Residue replacements in an antibody Fv directed at Cas2

The target was the CRISPR-associated endoribonuclease Cas2 from a Candidatus Lokiarchaeota archaeon.

Target sequence: MNKKGVCVIRFIVIYDIPVEFDPIRKKISDILLSYYLIRLNYSVFFGELTYNKAEEVALKLEKVMKNVPGDVRIIPICKSCHSKVITIKSKFGDGYKVIEDILSM

Starting Fv, numbered sequentially along each chain: VH: QVQLLESGGGLVQPGRSLRLSCAASGFTFSDYHMHWVRQPPGKGLEWVSGSSPDGGNTVYADSVKGRFTISRDSAKNSLHLQMNSLRVEDTALYYCAKDVKYFDSERGRDYYAFIWGQGTMVTVSS VL: AIRMTQSPSSLSASVGDRVTITCRASQSVLRYLNWYQQKPGKAPNLLIYAASNLDSGVPSRFSGSGSGTDFTLTISSLQPEDFATYYCQQDATPPPTFGGGTKVEIK

Folding the sequences together gives this model.
Amino acid sequence: MNKKGVCVIRFIVIYDIPVEFDPIRKKISDILLSYYLIRLNYSVFFGELTYNKAEEVALKLEKVMKNVPGDVRIIPICKSCHSKVITIKSKFGDGYKVIEDILSM
Amino acid sequence: QVQLLESGGGLVQPGRSLRLSCAASGFTFSDYHMHWVRQPPGKGLEWVSGSSPDGGNTVYADSVKGRFTISRDSAKNSLHLQMNSLRVEDTALYYCAKDVKYFDSERGRDYYAFIWGQGTMVTVSS
Amino acid sequence: AIRMTQSPSSLSASVGDRVTITCRASQSVLRYLNWYQQKPGKAPNLLIYAASNLDSGVPSRFSGSGSGTDFTLTISSLQPEDFATYYCQQDATPPPTFGGGTKVEIK
């Protein structure tokens, strides 16, 4: 184990914001993108952050969510847990690429 | 329409410092990730550094960590690369690059690629 | 960082030939893979984004395929103006990284 490197944690960020608050959804996505998280679908982002950077994201999202219905969840996932994600794929096209994307990263 | 004009390259001795600049126009500078990418003469492309739109998040290639610092000046629409402790292997054409965004509406995904400037040459030799 | 390996490093082909260039990532980059063309003395230009989408103005003889770790750029009928070096680049995980390049020479 390399003790000299910066410790990063894998996160999944999920938000559920009503459609009439679309400008807020844009603000959330802009913040997440500025921390180099990758949008996996409309409301799901994935990436690595140090603990300090995750705290910064949380504080920025808290300000954005003031007086807004809905929620944002910042979910840490360990590397070993990430490798155990179960992917169920349909024979019909590419319907579950989002789930597979999480596993493949 | 997008224009990226690099400057500040030159001939320097190993161990010295150099500061590169990139003048940006044709887009809202503060909305986009910006990058430096280098190409040694006759060799391939190597990404060097990137900056988030507000400058708060920076990323560096392992080969330059601790020696190079990316920064941006939103008032002047300029990107900078401070290069300290220069080595012969840092000799390259240095490109300024801007992200361009492609949205996949079927999946709700963003994809990015680079738009490139013309480059500024840095030569590190005794 | 994700290592990108291109194959071959160079090739020679005749006008009209079908040319295939491969790119392999050290871990999955999903479809976050771009192809650039660089002509001598010029900056790189985008050909393909998201593995298979042609950028505006790129001739239809260029195509891209693949996802995950293995990607292919194909030129269906090589033209004289296709003499260039081609680079893949992943955009899945910072830092973005490039393949080593494939130089295409016209016989």

All structures and effects described here were computed, and none was confirmed by experiment.

Round 1. VH R109G was predicted to be a setback. In CDR-H3, Arg109 had rested against target Leu40, hydrogen-bonded to its backbone and formed a salt bridge with target Asp101. Glycine has no side chain to supply these interactions, which probably explained the loss, although the variant could not be placed reliably. The parent was kept.

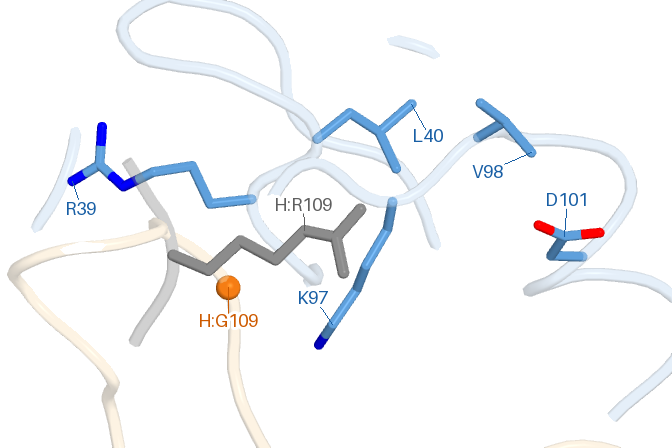
VH R109G near target Arg39, Leu40 and Asp101, with the old side chain in gray, the new in orange and target residues in blue. Only one of the repeated predictions is pictured each time, with dashes for its possible hydrogen bonds; the text counts only contacts that most of the models share.

Round 2. After VH R107Q/VL T93F, the modelled binder held the target more tightly, and it became the parent. In CDR-H3, Gln107 gave up the arginine's salt bridge with target Asp94 and only brushed the surface. In CDR-L3, Thr93 had grazed target Ile38 and Met105, whereas the larger Phe93 lay against Phe46, Glu48 and Met105. VL Ser28 also gained a hydrogen bond to the backbone of target Ser104. Added nonpolar contact was a plausible benefit, but the two replacements were not tested separately.

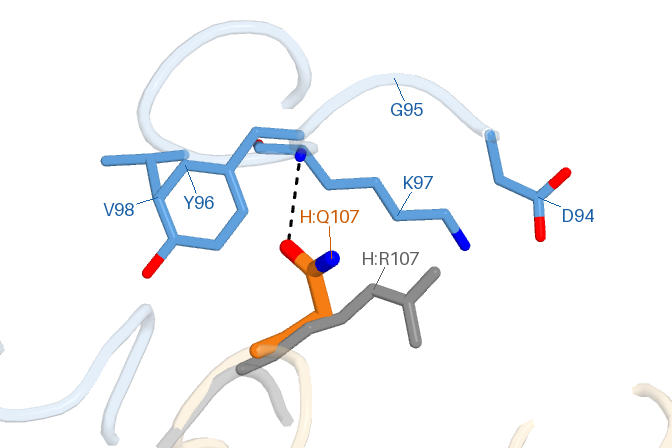
VH R107Q beside target Asp94, Gly95, Lys97 and Val98.

Round 3. There was reason to expect that VH G50M made binding much weaker. Gly50 of CDR-H2 had lightly touched Tyr36, a target loop residue also contacted by VH His33, Asn57 and Val59 and by VL Pro94. The variant had no dependable placement, but so crowded a site probably left little room for methionine. It was discarded.

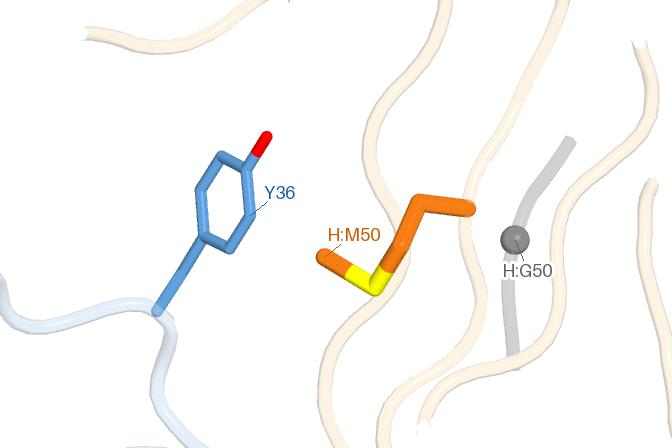
VH G50M beside target Tyr36.

Round 4. VH S51Q/S105I/G108D was a large predicted setback and was dropped. Ser51 of CDR-H2 had skimmed target Tyr36, while Ser105 and Gly108 of CDR-H3 had made backbone-mediated hydrogen bonds with target Tyr42. Larger side chains might have disturbed this close approach to Tyr42. However, the complex was too uncertain to show new contacts, and no single replacement could be blamed.

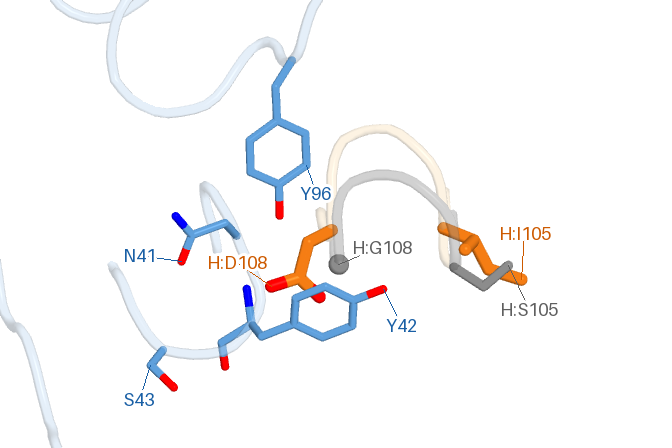
VH S105I and G108D laid onto the parent's pose, near target Asn41, Tyr42, Ser43 and Tyr96.

Round 5. With VL Q27Y, the binder was predicted to hold more loosely than the parent, which was retained. Gln27 of CDR-L1 had made only glancing contact with target Arg10. No reliable arrangement emerged for the tyrosine variant, and losing so small a contact did not explain the result.

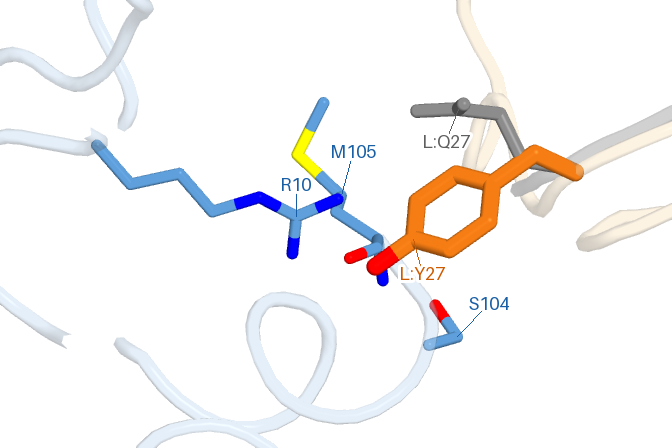
VL Q27Y laid onto the parent's pose, near target Arg10, Ser104 and Met105.

Round 6. VH V59I was expected to strengthen binding and was carried forward. Both residues at this CDR-H2 position lay against target Tyr36. Isoleucine keeps valine's branched, nonpolar character and adds one carbon, so it probably fitted the ring more fully. The improvement came despite the loss of the hydrogen bond from VL Ser28 to target Ser104.

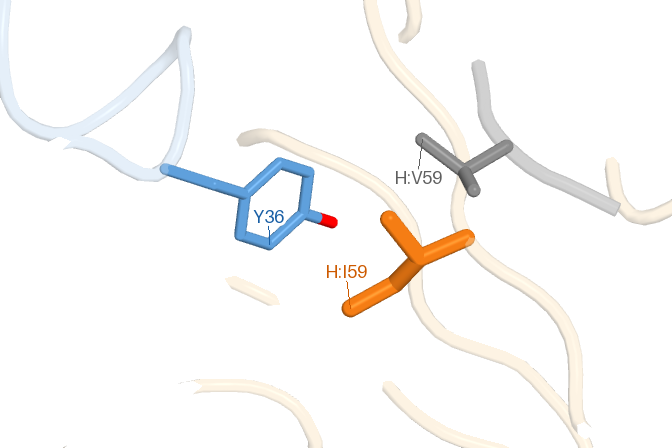
VH V59I beside target Tyr36.

Round 7. VL F93V was likely a setback, according to the prediction. In this parent, Phe93 contacted target Ile102 and Met105. Valine kept Met105 but exchanged Ile102 for Ile38. Elsewhere, VH Ser105 lost its bond to target Tyr42, and VH Asp110 no longer lay against target Arg39. This single replacement suggested that the patch suited a large nonpolar side chain better than a small one, and Phe93 stayed.

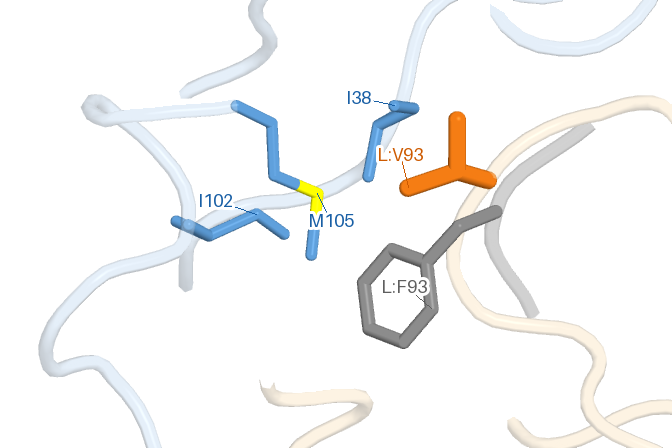
VL F93V among target Ile38, Ile102 and Met105.

Round 8. After VH S52Y, the computed hold on the target was far looser, and the variant was set aside. Ser52 of CDR-H2 had nestled against target Ser34, at the end of a helix, and shared a backbone-mediated hydrogen bond with Tyr36. A phenolic ring was probably too bulky for this spot, though no trustworthy structure was obtained to show a clash.

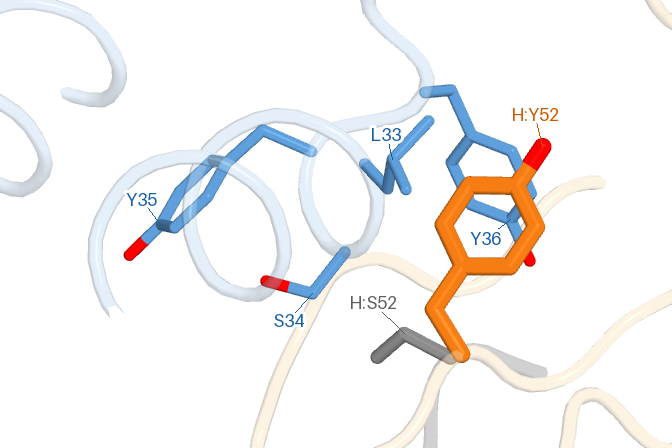
VH S52Y laid onto the parent's pose, near target Leu33, Ser34, Tyr35 and Tyr36.

Round 9. The prediction gave reason to expect stronger binding from VH K101R, and this variant became the parent. Lys101 of CDR-H3 had scarcely reached target Asp30. Arginine formed a salt bridge with it and lay against target Leu33, while VH Arg109 gained a hydrogen bond to the backbone of target Arg39. Since the charge was unchanged, the benefit probably came from arginine's longer reach and broad guanidinium group.

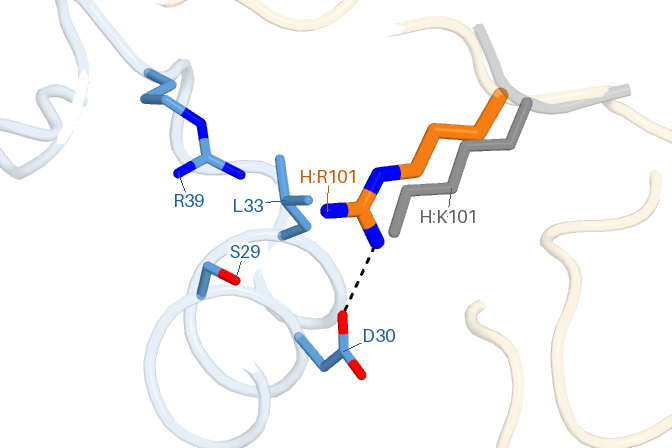
VH K101R near target Ser29, Asp30, Leu33 and Arg39.

Round 10. VH R109Y was a large setback in the model and was not kept. Arg109 had bonded to the backbone of target Arg39 and rested on Leu40, whereas tyrosine merely grazed Tyr96. VH Ser51, Gly56 and Gly108 lost hydrogen bonds to target Tyr36, Lys53 and Tyr42, respectively. New contacts from VH Asn57 to target Tyr36 and from VL Phe93 to target Met105 did not compensate. The rigid, neutral ring apparently could not stand in for a flexible, charged side chain.

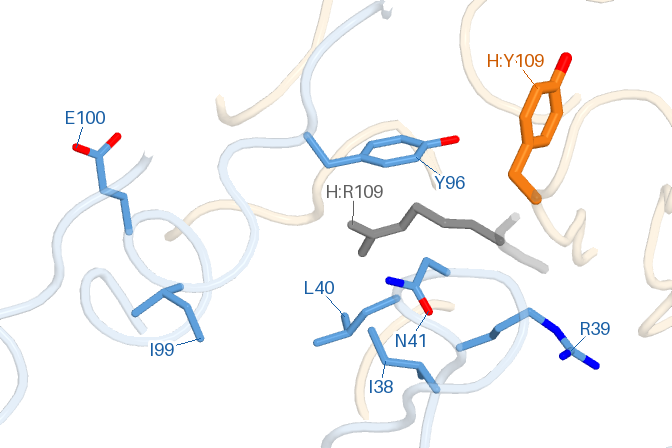
VH R109Y near target Arg39, Leu40, Asn41 and Tyr96.

Round 11. After VH S30D/VH S51H/VL Y32F, the binder was predicted to hold more tightly, and all three replacements were carried forward. VH position 30, in CDR-H1, made no lasting contact before or after. VH His51 only skimmed target Tyr36, losing the backbone-mediated bond seen with serine. In CDR-L1, Tyr32 had lacked a stable contact in this parent, but Phe32 settled against target Ile38 and Leu40, nonpolar partners suited to a ring without a hydroxyl. The binder also shifted: VH Ser52 and Asn57 gained contacts with target Tyr36, and VH Arg109 regained its salt bridge with target Asp101. Meanwhile, VH Arg101 left target Asp30 and Leu33, and VH Gly56 lost its bond to target Lys53. The gain could not be assigned to one replacement.

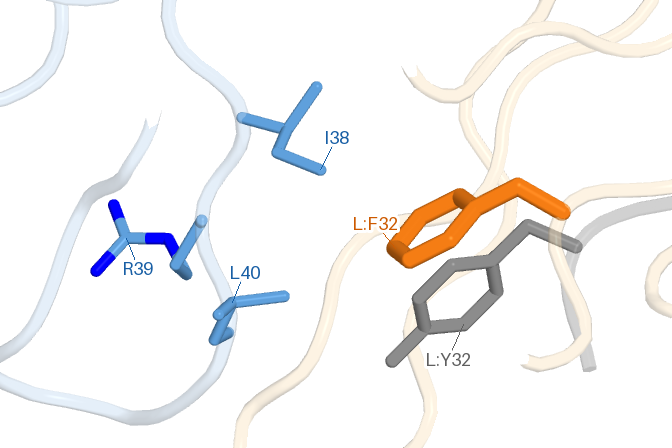
VL Y32F near target Ile38, Arg39 and Leu40, with the old binder laid onto the new pose.

Round 12. VH R109Y, made in this new parent, was expected to weaken binding greatly and was discarded. Tyrosine preserved the contact and backbone hydrogen bond with target Leu40 and also lay against Asn41 and Asp101. However, the salt bridge with Asp101 became an ordinary hydrogen bond, and neighbouring VH Gly108 again lost its bond to target Tyr42. Arginine thus seemed to matter both for its charge and for the loop shape it allowed.

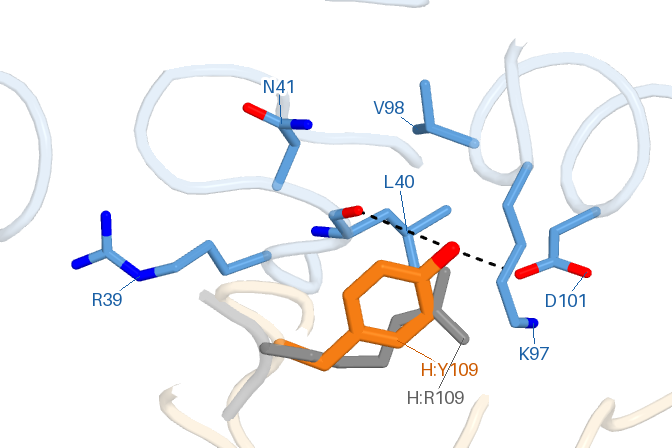
VH R109Y near target Leu40, Asn41 and Asp101.

Round 13. VL D91M was predicted to be a major setback, so the parent stood. Asp91 of CDR-L3 had just brushed target Ile38, and methionine found no lasting partner. The binder shifted, and VH Ser52 lost its contact with target Ser34 and its bond to Tyr36. The backbone hydrogen bond of VH His33 moved from target Leu33 to Ser34, while VH His35 and Asp99 gained bonds to target Tyr36. The effect appeared indirect, suggesting that Asp91 helped position the binding loops.

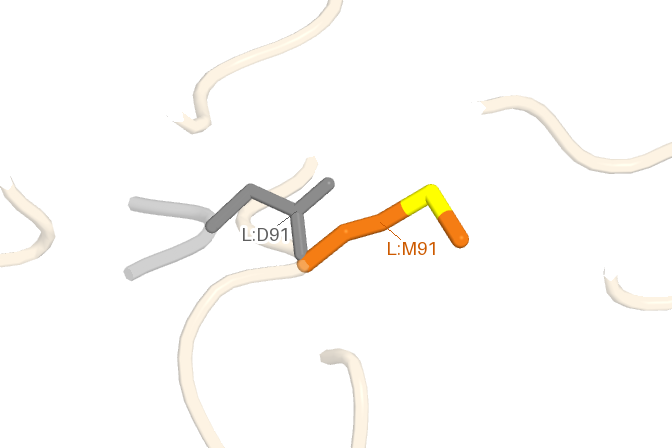
VL D91M, with no target residue close enough to be drawn.

Round 14. With VH Y32H/VH S105P/VL D91M, the modelled hold was far looser than the parent's, and the set was dropped. VH His32 in CDR-H1, like the tyrosine before it, had no stable target contact, and VL Met91 again had none. VH Pro105 lacked serine's bond to target Tyr42 and only grazed Lys26. In the shifted complex, VH Arg101 reached target Leu33, but VH Ser52 lost both Ser34 and Tyr36. Proline might have distorted CDR-H3, yet D91M alone had already caused a large predicted loss.

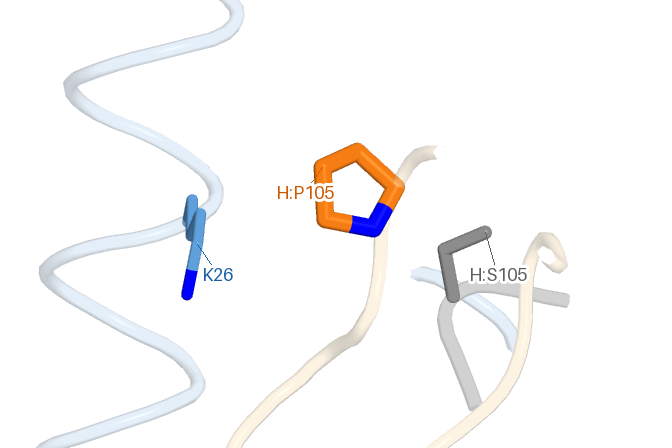
VH S105P near target Lys26, with the old binder laid onto the new pose.

Round 15. There was reason to expect much weaker binding from VH G50F/VH G108Y/VL Q27E, which was not adopted. VH Phe50 lay against target Tyr36, and VH Tyr108 against Asn41 and Tyr42, but each forfeited a backbone-mediated hydrogen bond made by glycine. VL Asp91 and Pro96 gained contact with target Tyr36 as VH His33 and Ser52 lost it. VL Glu27 formed salt bridges with target Arg10 and Lys79, which glutamine had hardly touched. Any benefit from that charge pairing was probably outweighed by bulk at the glycine positions, though the effects were not separated.

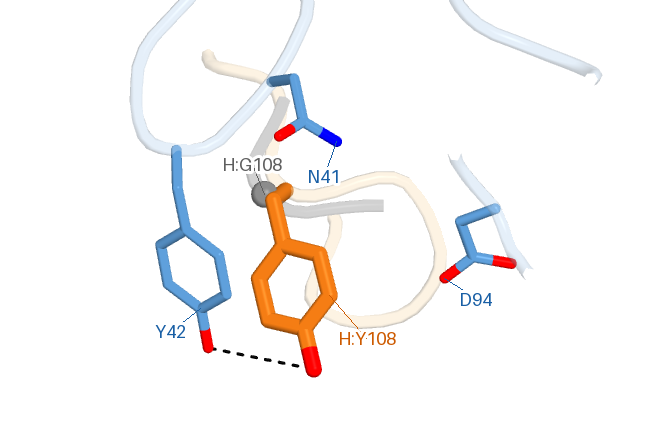
VH G108Y near target Asn41, Tyr42 and Asp94.

Round 16. VL N53T was likely a wash in predicted binding, and the parent was retained. Neither asparagine nor threonine at this CDR-L2 position engaged the target consistently, which fitted the neutral result. VH His33 gained a contact with target Ser34, to no evident effect.

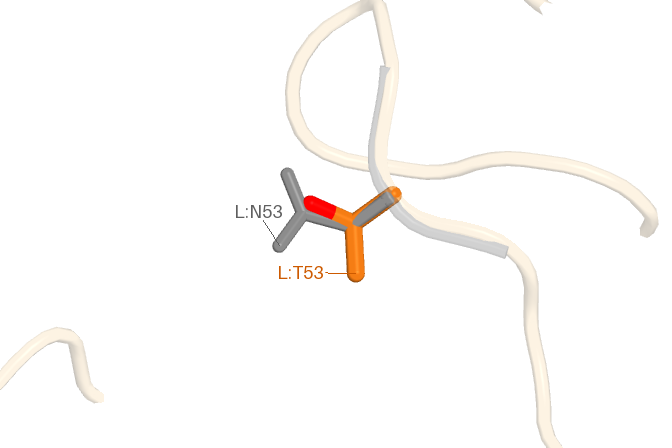
VL N53T, with no target residue near enough to be shown.

Round 17. After VH G108V, the binder was predicted to hold far more loosely, and glycine was kept. Valine lay against target Asn41 and Tyr42 but lost the backbone-to-backbone hydrogen bond with Tyr42. Along CDR-H3, Ser105 also lost its bond to target Tyr42, Asp110 its backbone pairing with target Arg39, and Tyr112 its contact with target Leu33. Glycine probably permitted a close approach or a turn that side chains hindered, consistent with the variants carrying aspartate and tyrosine here.

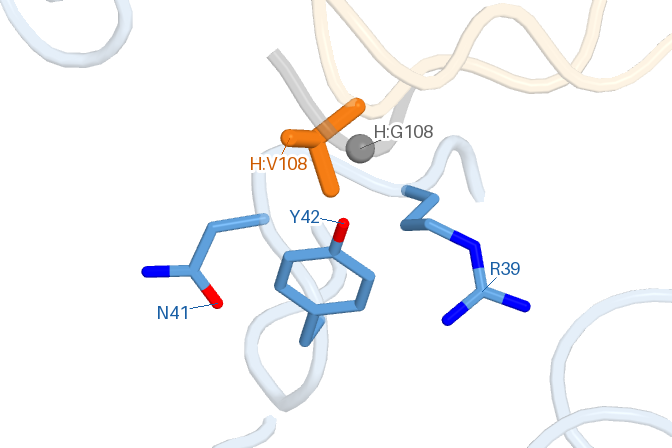
VH G108V near target Arg39, Asn41 and Tyr42.

The best design was the one made in round 11, carrying VH S30D/S51H/V59I/K101R/R107Q and VL Y32F/T93F. Its interface was modelled with confidence, and its predicted binding was far better than that of the starting Fv.

Final sequence: VH: QVQLLESGGGLVQPGRSLRLSCAASGFTFDDYHMHWVRQPPGKGLEWVSGHSPDGGNTIYADSVKGRFTISRDSAKNSLHLQMNSLRVEDTALYYCAKDVRYFDSEQGRDYYAFIWGQGTMVTVSS VL: AIRMTQSPSSLSASVGDRVTITCRASQSVLRFLNWYQQKPGKAPNLLIYAASNLDSGVPSRFSGSGSGTDFTLTISSLQPEDFATYYCQQDAFPPPTFGGGTKVEIK

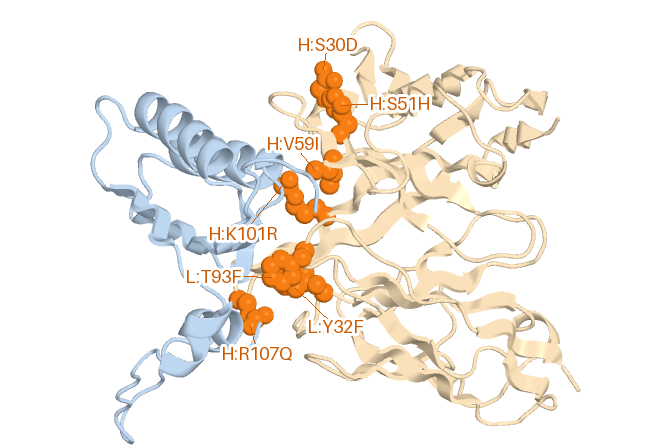
The final complex, with the target in pale blue, the binder in pale orange and side chains that differ from the start as orange spheres.

The predictions favored a close fit around target Leu33 to Tyr36. This called for small residues at VH Gly50 and Ser52, hydrogen bonds from VH His33 and Asn57, and nonpolar contact with Tyr36 from VH Ile59 and VL Pro94. Along target Arg39 to Tyr42, they favored a CDR-H3 that kept its backbone-mediated bonds, with glycine at 108, arginine at 109 to pair with target Asp101, and aspartate at 110 opposite target Arg39. Arginine was also preferred to lysine at VH 101, although its salt bridge with target Asp30 did not persist.

On the VL side, the favored design placed phenylalanines at 32, against target Ile38 and Leu40, and at 93, against target Phe46, Glu48 and Met105. The predictions argued against bulk at VH 50, 52 and 108, glycine or tyrosine at VH 109, valine at VL 93, tyrosine at VL 27 and methionine at VL 91. New side-chain contacts were a poor exchange when they disrupted the backbone-mediated bonds around target Tyr36 and Tyr42.